Mutating an antibody against a HEAT-repeat protein

The starting design is an antibody Fv, a pair of heavy and light variable domains, set against the helices and loops of a HEAT-repeat protein from Candidatus Micrarchaeota.

Target: MNDVIAVLIKKLSSKSVLERKEAIRGLKQHMGNSHMARLSLDYISEHDPSYTIRNLARQALPTQEKTPIWERTHVFSTEG

Starting design: VH: QVQLTESGPGLVAPSQSLSITCTVSGFYFFLLADHWVRQPPGKGLEWLVVIWQSEDKDYNSALKSRLSISKDNSKSQVFLKMNSLQTDDTAMYYCARGWALEYWGQGTTLTVSS VL: DIELTQSPATLSVTPGDSVSLSCRASQSVDDNLHWYQQKSHESPRLLIKYAGKLESGIPSRFSGSGSGTDFTLSINSVETEDFGMYFCQQGDYDSYTFGGGTKLEIK

Computed backbone of the complex, before any changes:
Amino acid sequence: MNDVIAVLIKKLSSKSVLERKEAIRGLKQHMGNSHMARLSLDYISEHDPSYTIRNLARQALPTQEKTPIWERTHVFSTEG
Amino acid sequence: QVQLTESGPGLVAPSQSLSITCTVSGFYFFLLADHWVRQPPGKGLEWLVVIWQSEDKDYNSALKSRLSISKDNSKSQVFLKMNSLQTDDTAMYYCARGWALEYWGQGTTLTVSS
Amino acid sequence: DIELTQSPATLSVTPGDSVSLSCRASQSVDDNLHWYQQKSHESPRLLIKYAGKLESGIPSRFSGSGSGTDFTLSINSVETEDFGMYFCQQGDYDSYTFGGGTKLEIK
Repeated sequence: MNDVIAVLIKKLSSKSVLERKEAIRGLKQHMGNSHMARLSLDYISEHDPSYTIRNLARQALPTQEKTPIWERTHVFSTEG
Repeated sequence: QVQLTESGPGLVAPSQSLSITCTVSGFYFFLLADHWVRQPPGKGLEWLVVIWQSEDKDYNSALKSRLSISKDNSKSQVFLKMNSLQTDDTAMYYCARGWALEYWGQGTTLTVSS
Repeated sequence: DIELTQSPATLSVTPGDSVSLSCRASQSVDDNLHWYQQKSHESPRLLIKYAGKLESGIPSRFSGSGSGTDFTLSINSVETEDFGMYFCQQGDYDSYTFGGGTKLEIK
């Protein structure tokens, strides 16, 4: 499970649009059990150079929060 | 919160190499890109290089032959090396983090002088 | 390599004026254009990402517009803390380029 999520997250930095789309679809299926999957999609929805990719990530997320998740100090705990 | 801190040699002779380190702290999310940017005194910003989370790298084409970038995720550090320094490499050197360069360090000055 | 041309090089204004800063790309960058402010002796700060999206914590008097090759940063009612340098920047996966900057100074 964690290895699959790590691989998908790494593909979000691929120069291939197809690989990034595939990664977003895969991460969507893991958002319920991975806070890293959700953080990654939230970041990509705001920062991918491609409008299409930003929109795809945004559509995969529930209603967006006004403050980006990666900037809040206590949104999620890391698990050891 | 998030801090980026550059450390480097300050003064270097021509033809020598620059090595500078960016240390990132206070950040709980690591799926970003790390950049180096420089600014000669009284001049504009010049992007140098990026390293992605995948460890792919992209370089300013005019400087590519002289630049290398690497990182150590266990220490939260990003390293820049620049070879064959000349006096016009004198500048403030910044590290920045994020795909849209959202976070910046305070910079470290490099002076290249005999 | 994409060149970004900022104009004017210097813009002298009185606090309260509204101003527009221009950035023109040598080829289309779609919406991949960002704006930064740099005050004297400070690091750059991101103001606007993707042509028009205001960064968190940036005052609403800042706005951005444009797409393709022509972009504008607007400041409605300049305040004294707004004086400094403004840079546009484009970037995708292959390369990043900064414009030469516009200096906003007190008249």

Every structure and binding outcome here is a prediction, with no experimental measurement behind it. Numbering runs sequentially along each chain, not by an antibody scheme. Antibody residues are marked heavy or light; unmarked residues are the target's.

Heavy F29 rests on a largely hydrophobic patch around target M36, L39 and Y43, while heavy W99 lies across S13, Y43, I44, H47, D48 and P49. Heavy E102 hydrogen-bonds to Y43 and H47. Salt bridges surround this center: heavy D58 and light D94 pair with K15, light D31 with R54, and light K49 and light K53 with E46. This design is the first baseline.

1. Q: Do heavy D58->E and heavy Y103->N damage binding? A: They don't; predicted binding is stable. The longer glutamate keeps the salt bridge to K15, although light D94 loses its own. The asparagine gives up only faint contact with W70 and E71. The baseline stays.

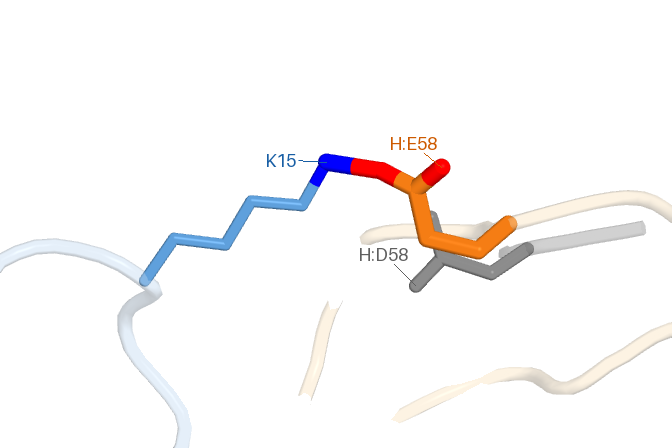
Heavy D58->E beside target K15, with the old side chain gray, the new one orange and the target's residues blue. Dashes in these pictures mark polar contacts in a single prediction; the discussion ignores those that don't recur across predictions.

2. Q: True or false: heavy D58->F with light D94->K would cost some binding? A: False; binding is predicted to hold. Both positions lose their salt bridges to K15, which suggests that these pairings add little, as is common for charges exposed to water. Neither mutation is kept.

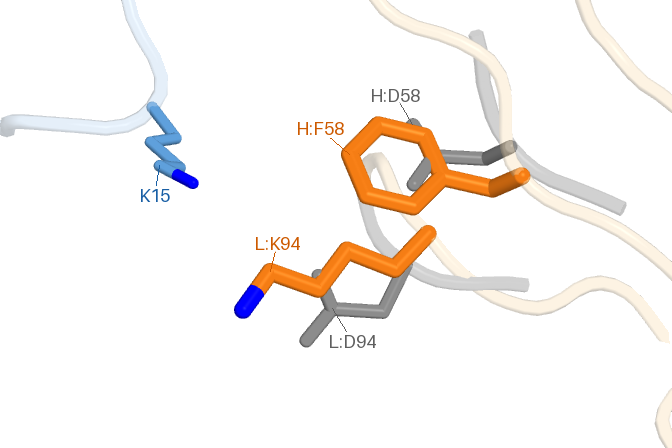
Light D94->K and heavy D58->F near target K15.

3. Q: Is the heavy W99->F variant going to bind worse? A: No, it is predicted to bind better. The smaller ring keeps Y43, I44 and H47, and the backbone hydrogen bond to Y43 survives. It lets go of S13, D48 and P49, while light Y93 picks up S13 and heavy F30 reaches S40. Phenylalanine may leave its neighbors more room to settle. This becomes the baseline.

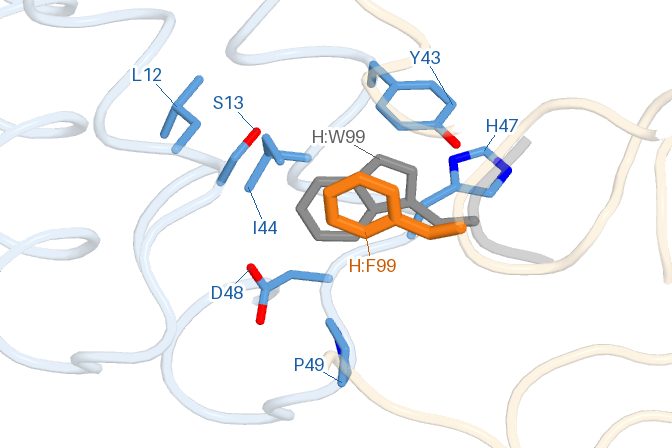
Heavy W99->F among target S13, Y43, I44, H47, D48 and P49.

4. Q: Is it true that heavy D58->S and light Y93->M would leave binding unaffected? A: No, computed binding rises. Serine replaces the K15 salt bridge with a hydrogen bond. Methionine stays against S13 and P49 but gives up tyrosine's hydrogen bonds to L12, R20 and D48. Elsewhere, heavy W52 meets S13 and heavy F27 meets H74. A flexible nonpolar side chain may suit the surface by P49, but neither mutation can be credited alone. Both carry forward.

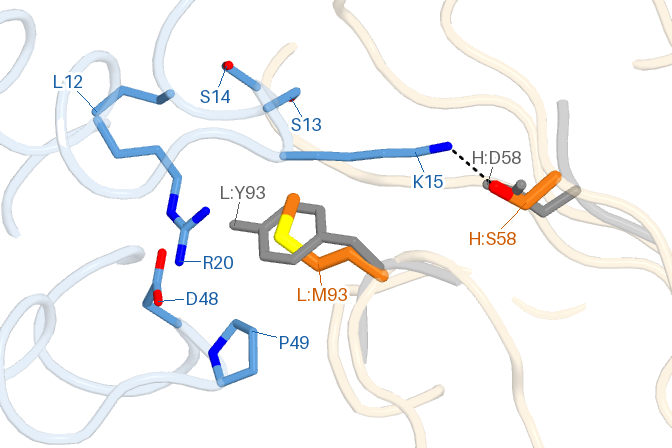
Light Y93->M and heavy D58->S with target S13, K15, R20, D48 and P49.

5. Q: Would heavy F99->L with light D31->Q bind better or worse than the baseline? A: Worse, by prediction. Leucine holds Y43 and H47 but misses I44, D48 and P49, which the ring covers in this baseline. Glutamine loses the salt bridge to R54, and the antibody shifts on the target. Either loss could matter, and the variant is dropped.

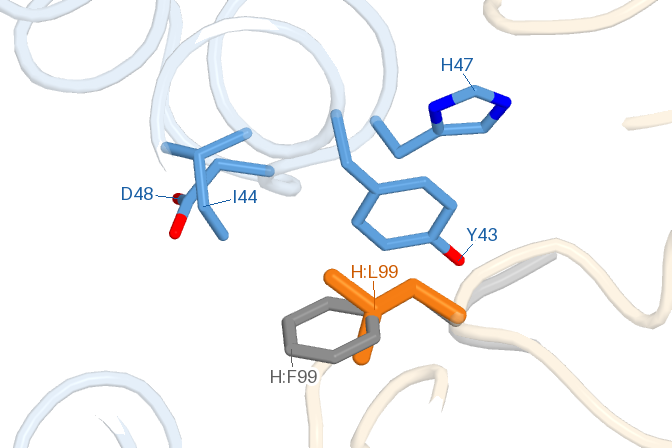
Heavy F99->L by target Y43, I44, H47 and D48, with the old binder laid onto the new pose.

6. Q: Does the heavy L32->P variant hold the target more tightly? A: Seemingly not; its modelled grip stays similar. Proline leans on Y43 as leucine does. New hydrogen bonds from heavy S54 to S13 and light N32 to P49 may offset packing lost at heavy positions 29 to 31. The baseline is unchanged.

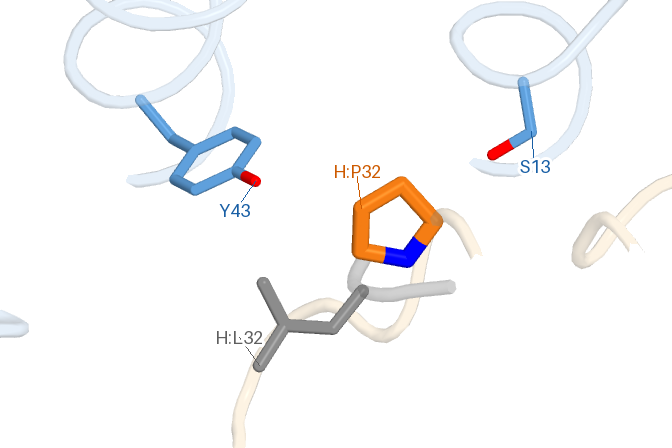
Heavy L32->P next to target S13 and Y43.

7. Q: Do heavy S54->Y and light D31->F harm binding? A: They do; predicted binding suffers badly. Tyrosine settles against K10, which serine only grazes, but phenylalanine forfeits the R54 salt bridge and finds no lasting partner. Heavy F29 also comes away from L39, S40 and Y43, so the cost may include disturbed packing beyond the mutated sites. Both mutations are discarded.

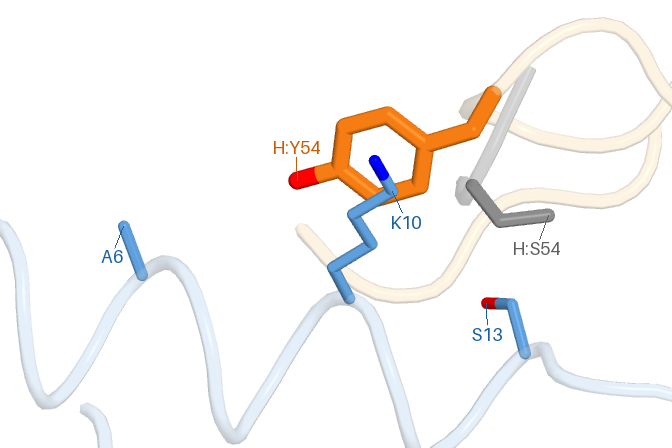
Heavy S54->Y with target A6, K10 and S13.

8. Q: True or false: light D31->Y with light G91->A would cost some binding? A: True, binding is lost in the model. Tyrosine trades the R54 salt bridge for a hydrogen bond to T73, and alanine loses glycine's slight contact with P49. The antibody repositions, parting heavy F29 from S40 and light Y50 from D48. The new contacts apparently fail to compensate, and the baseline stands.

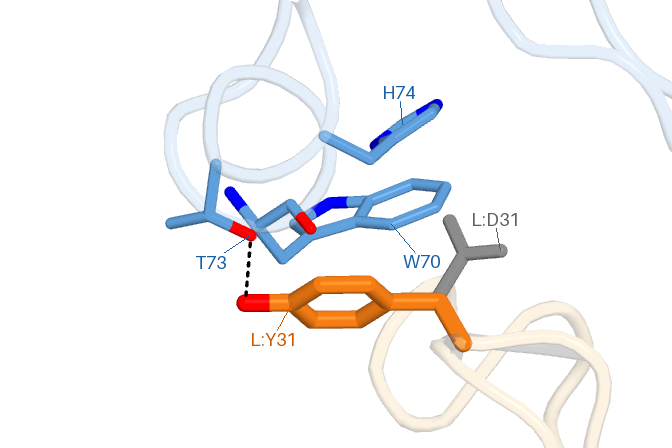
Light D31->Y near target W70, T73 and H74, with the old binder laid onto the new pose.

9. Q: Is the variant with heavy F30->I and heavy L31->I going to bind worse? A: No, better, according to the prediction. Heavy I30 keeps M36 and exchanges F76 for L39 and S40, while heavy I31 retains leucine's partners L12, S40, Y43 and I44. Heavy S54 gains a backbone hydrogen bond to S13. Compact, branched side chains may fit this helix more closely, though their separate effects are unknown. Both join the baseline.

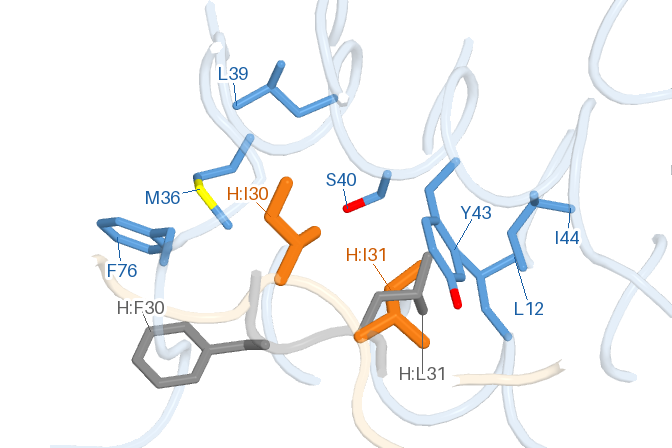
Heavy L31->I and heavy F30->I with target L12, M36, L39, S40, Y43 and I44.

10. Q: Would heavy F99->L and light S56->G leave binding unaffected? A: No, binding is expected to drop. Leucine again keeps only Y43 and H47, surrendering S13, I44, D48 and P49, and heavy I31 slips off L12. Glycine removes just a glancing contact with E71, making the missing ring the likelier cause. Neither is kept.

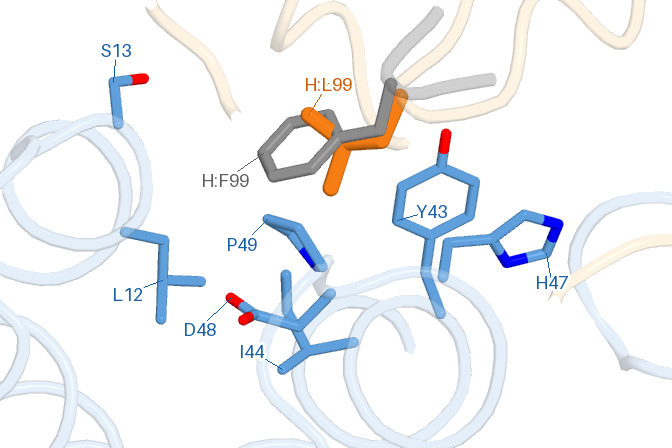
Heavy F99->L among target S13, Y43, I44, H47, D48 and P49.

11. Q: Would heavy S54->N with heavy A100->L bind better or worse than the baseline? A: Better, as computed. Asparagine hydrogen-bonds to the backbone of S13 and adds packing against K10 and S13. Leucine reaches H47, where alanine has no stable contact. Light K49 swaps a hydrogen bond to H47 for a salt bridge to E46. The modestly larger side chains plausibly fill gaps, and both carry forward.

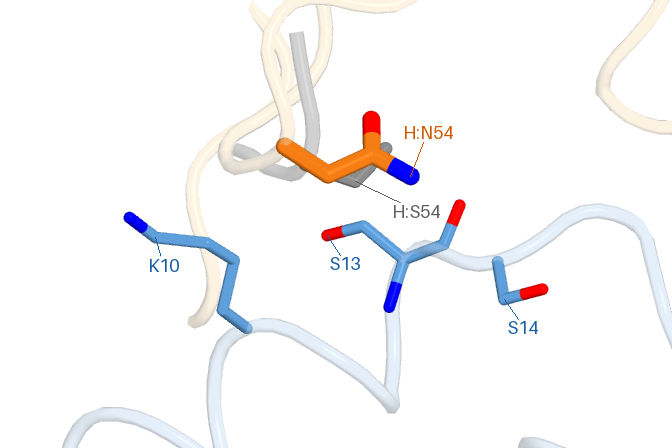
Heavy S54->N beside target K10, S13 and S14.

12. Q: Does the variant with heavy F29->N and heavy L100->Y hold on more tightly? A: Seemingly not; its predicted grip loosens sharply. The polar asparagine abandons L39 and S40. Tyrosine keeps H47 and adds a hydrogen bond to it, but Y43 loses its hydrogen bond with the heavy F99 backbone and its packing with heavy E102. Crowding at the center may compound the lost hydrophobic contact. The baseline stays.

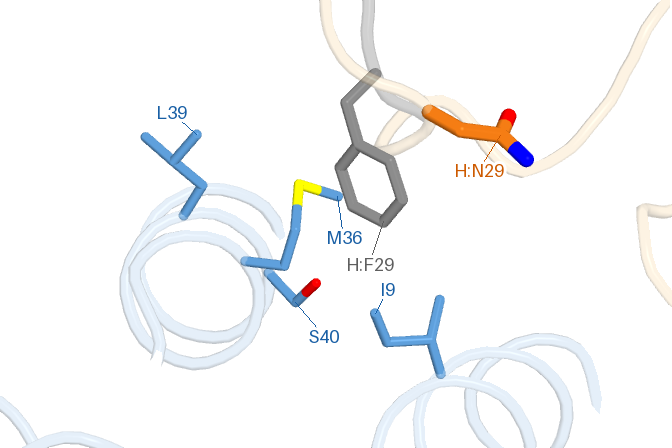
Heavy F29->N with target I9, M36, L39 and S40.

13. Q: Do heavy L32->Y and heavy F99->L damage binding? A: They do; modelled binding falls a long way. Heavy Y32 turns a marginal contact with S13 into a backbone hydrogen bond, but heavy N54 and light M93 stop packing there. Heavy L99 loses I44 and D48. The bulky tyrosine may displace its neighbors on top of the ring's loss. The variant is set aside.

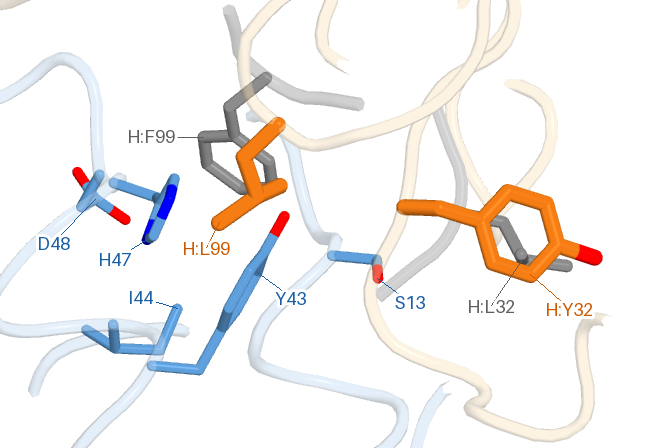
Heavy F99->L and heavy L32->Y by target S13, Y43, I44 and H47, with the old binder laid onto the new pose.

14. Q: True or false: heavy F29->R with light D31->T would weaken binding? A: False; predicted binding is retained. Arginine leaves L39 and S40 and merely brushes M36, while threonine loses the R54 salt bridge. Heavy I30 takes over L39 and S40, perhaps covering for the phenylalanine. The contacts don't explain why the lost bridge is tolerated here. The baseline is unchanged.

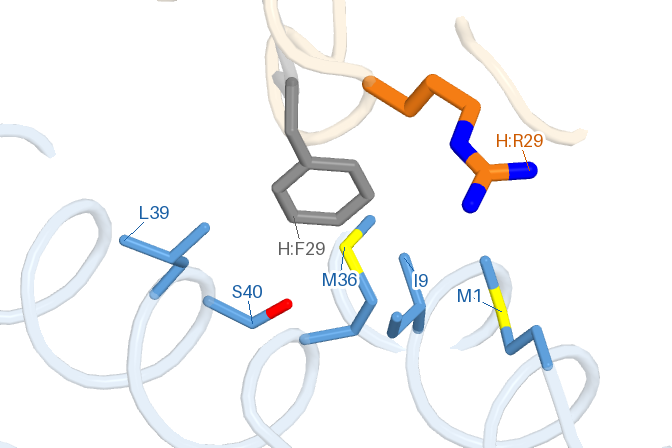
Heavy F29->R near target I9, M36, L39 and S40.

15. Q: Is the variant with heavy I31->L and heavy F99->L going to bind worse? A: Yes, it is predicted to. Heavy L31 keeps Y43 but releases S40, heavy L99 again misses I44 and D48, and light M93 leaves S13. Packing thins with nothing gained in return, which probably accounts for the decline. Neither mutation is kept.

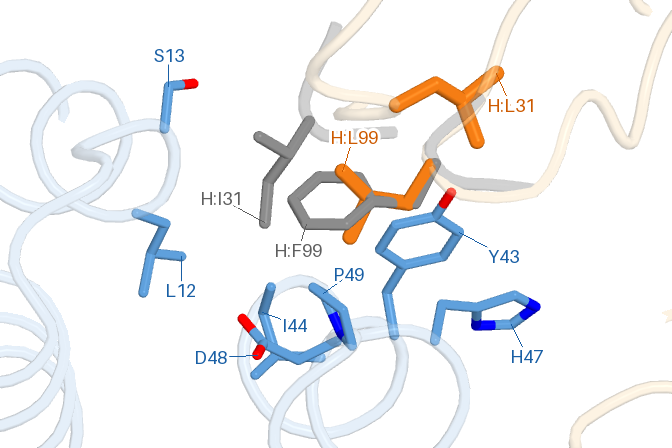
Heavy F99->L and heavy I31->L with target S13, Y43, I44, H47 and D48.

16. Q: Is it true that heavy L32->P and heavy Q53->L would leave binding unaffected? A: No, binding is predicted to rise. Heavy L53 nestles against I9 and K10, which glutamine only skims, and heavy K57 gains a backbone hydrogen bond to K15. Heavy position 32 loses its faint touch on S13. Since proline alone is neutral on an earlier baseline, leucine's nonpolar packing is a plausible source of the gain, though it is never tested separately. Both are kept.

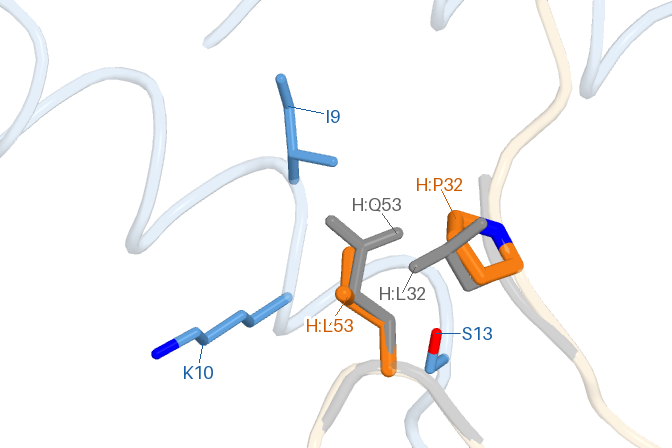
Heavy Q53->L and heavy L32->P by target I9, K10 and S13, with the old binder laid onto the new pose.

That variant is the best overall. It is predicted to bind far better than the starting design, and its interface is modelled with confidence. It carries heavy F30->I, L31->I, L32->P, Q53->L, S54->N, D58->S, W99->F and A100->L, plus light Y93->M.

Final design: VH: QVQLTESGPGLVAPSQSLSITCTVSGFYFIIPADHWVRQPPGKGLEWLVVIWLNEDKSYNSALKSRLSISKDNSKSQVFLKMNSLQTDDTAMYYCARGFLLEYWGQGTTLTVSS VL: DIELTQSPATLSVTPGDSVSLSCRASQSVDDNLHWYQQKSHESPRLLIKYAGKLESGIPSRFSGSGSGTDFTLSINSVETEDFGMYFCQQGDMDSYTFGGGTKLEIK

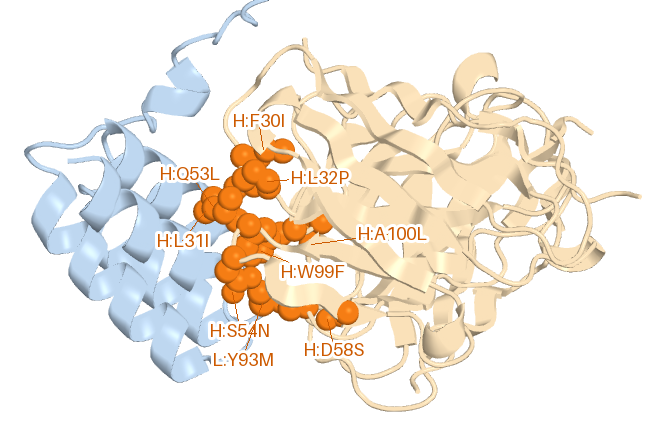
The final complex, with the target pale blue, the binder pale orange and side chains that differ from the start as orange spheres.

What does this target want from a binder? The predictions favor close, moderately sized hydrophobic packing around target Y43, I44 and H47. At heavy 99, phenylalanine beats tryptophan, and its backbone bonds to Y43. Heavy L100 rests against H47, while heavy E102 supplies hydrogen bonds to both Y43 and H47. Heavy F29 and isoleucines at heavy 30 and 31 cover the helix from M36 to I44.

Toward target I9 through K15, the favored combination is nonpolar leucine at heavy 53 with small hydrogen-bonding side chains, asparagine at heavy 54 and serine at heavy 58. Flexible light M93 spans S13, R20 and P49, light Y50 bonds to the backbone of H47 and D48, and lysines at light 49 and 53 answer the charge of E46. The K15 salt bridges appear dispensable. Aspartate at light 31, opposite R54, is the safer choice, although one variant tolerates threonine.

The predictions argue most consistently against leucine at heavy 99, which loses I44 and accompanies weaker computed binding every time. They also disfavor variants with aromatic rings at heavy 32, 54 or 100 or at light 31, or with asparagine at heavy 29, though each of those warnings comes from paired mutations.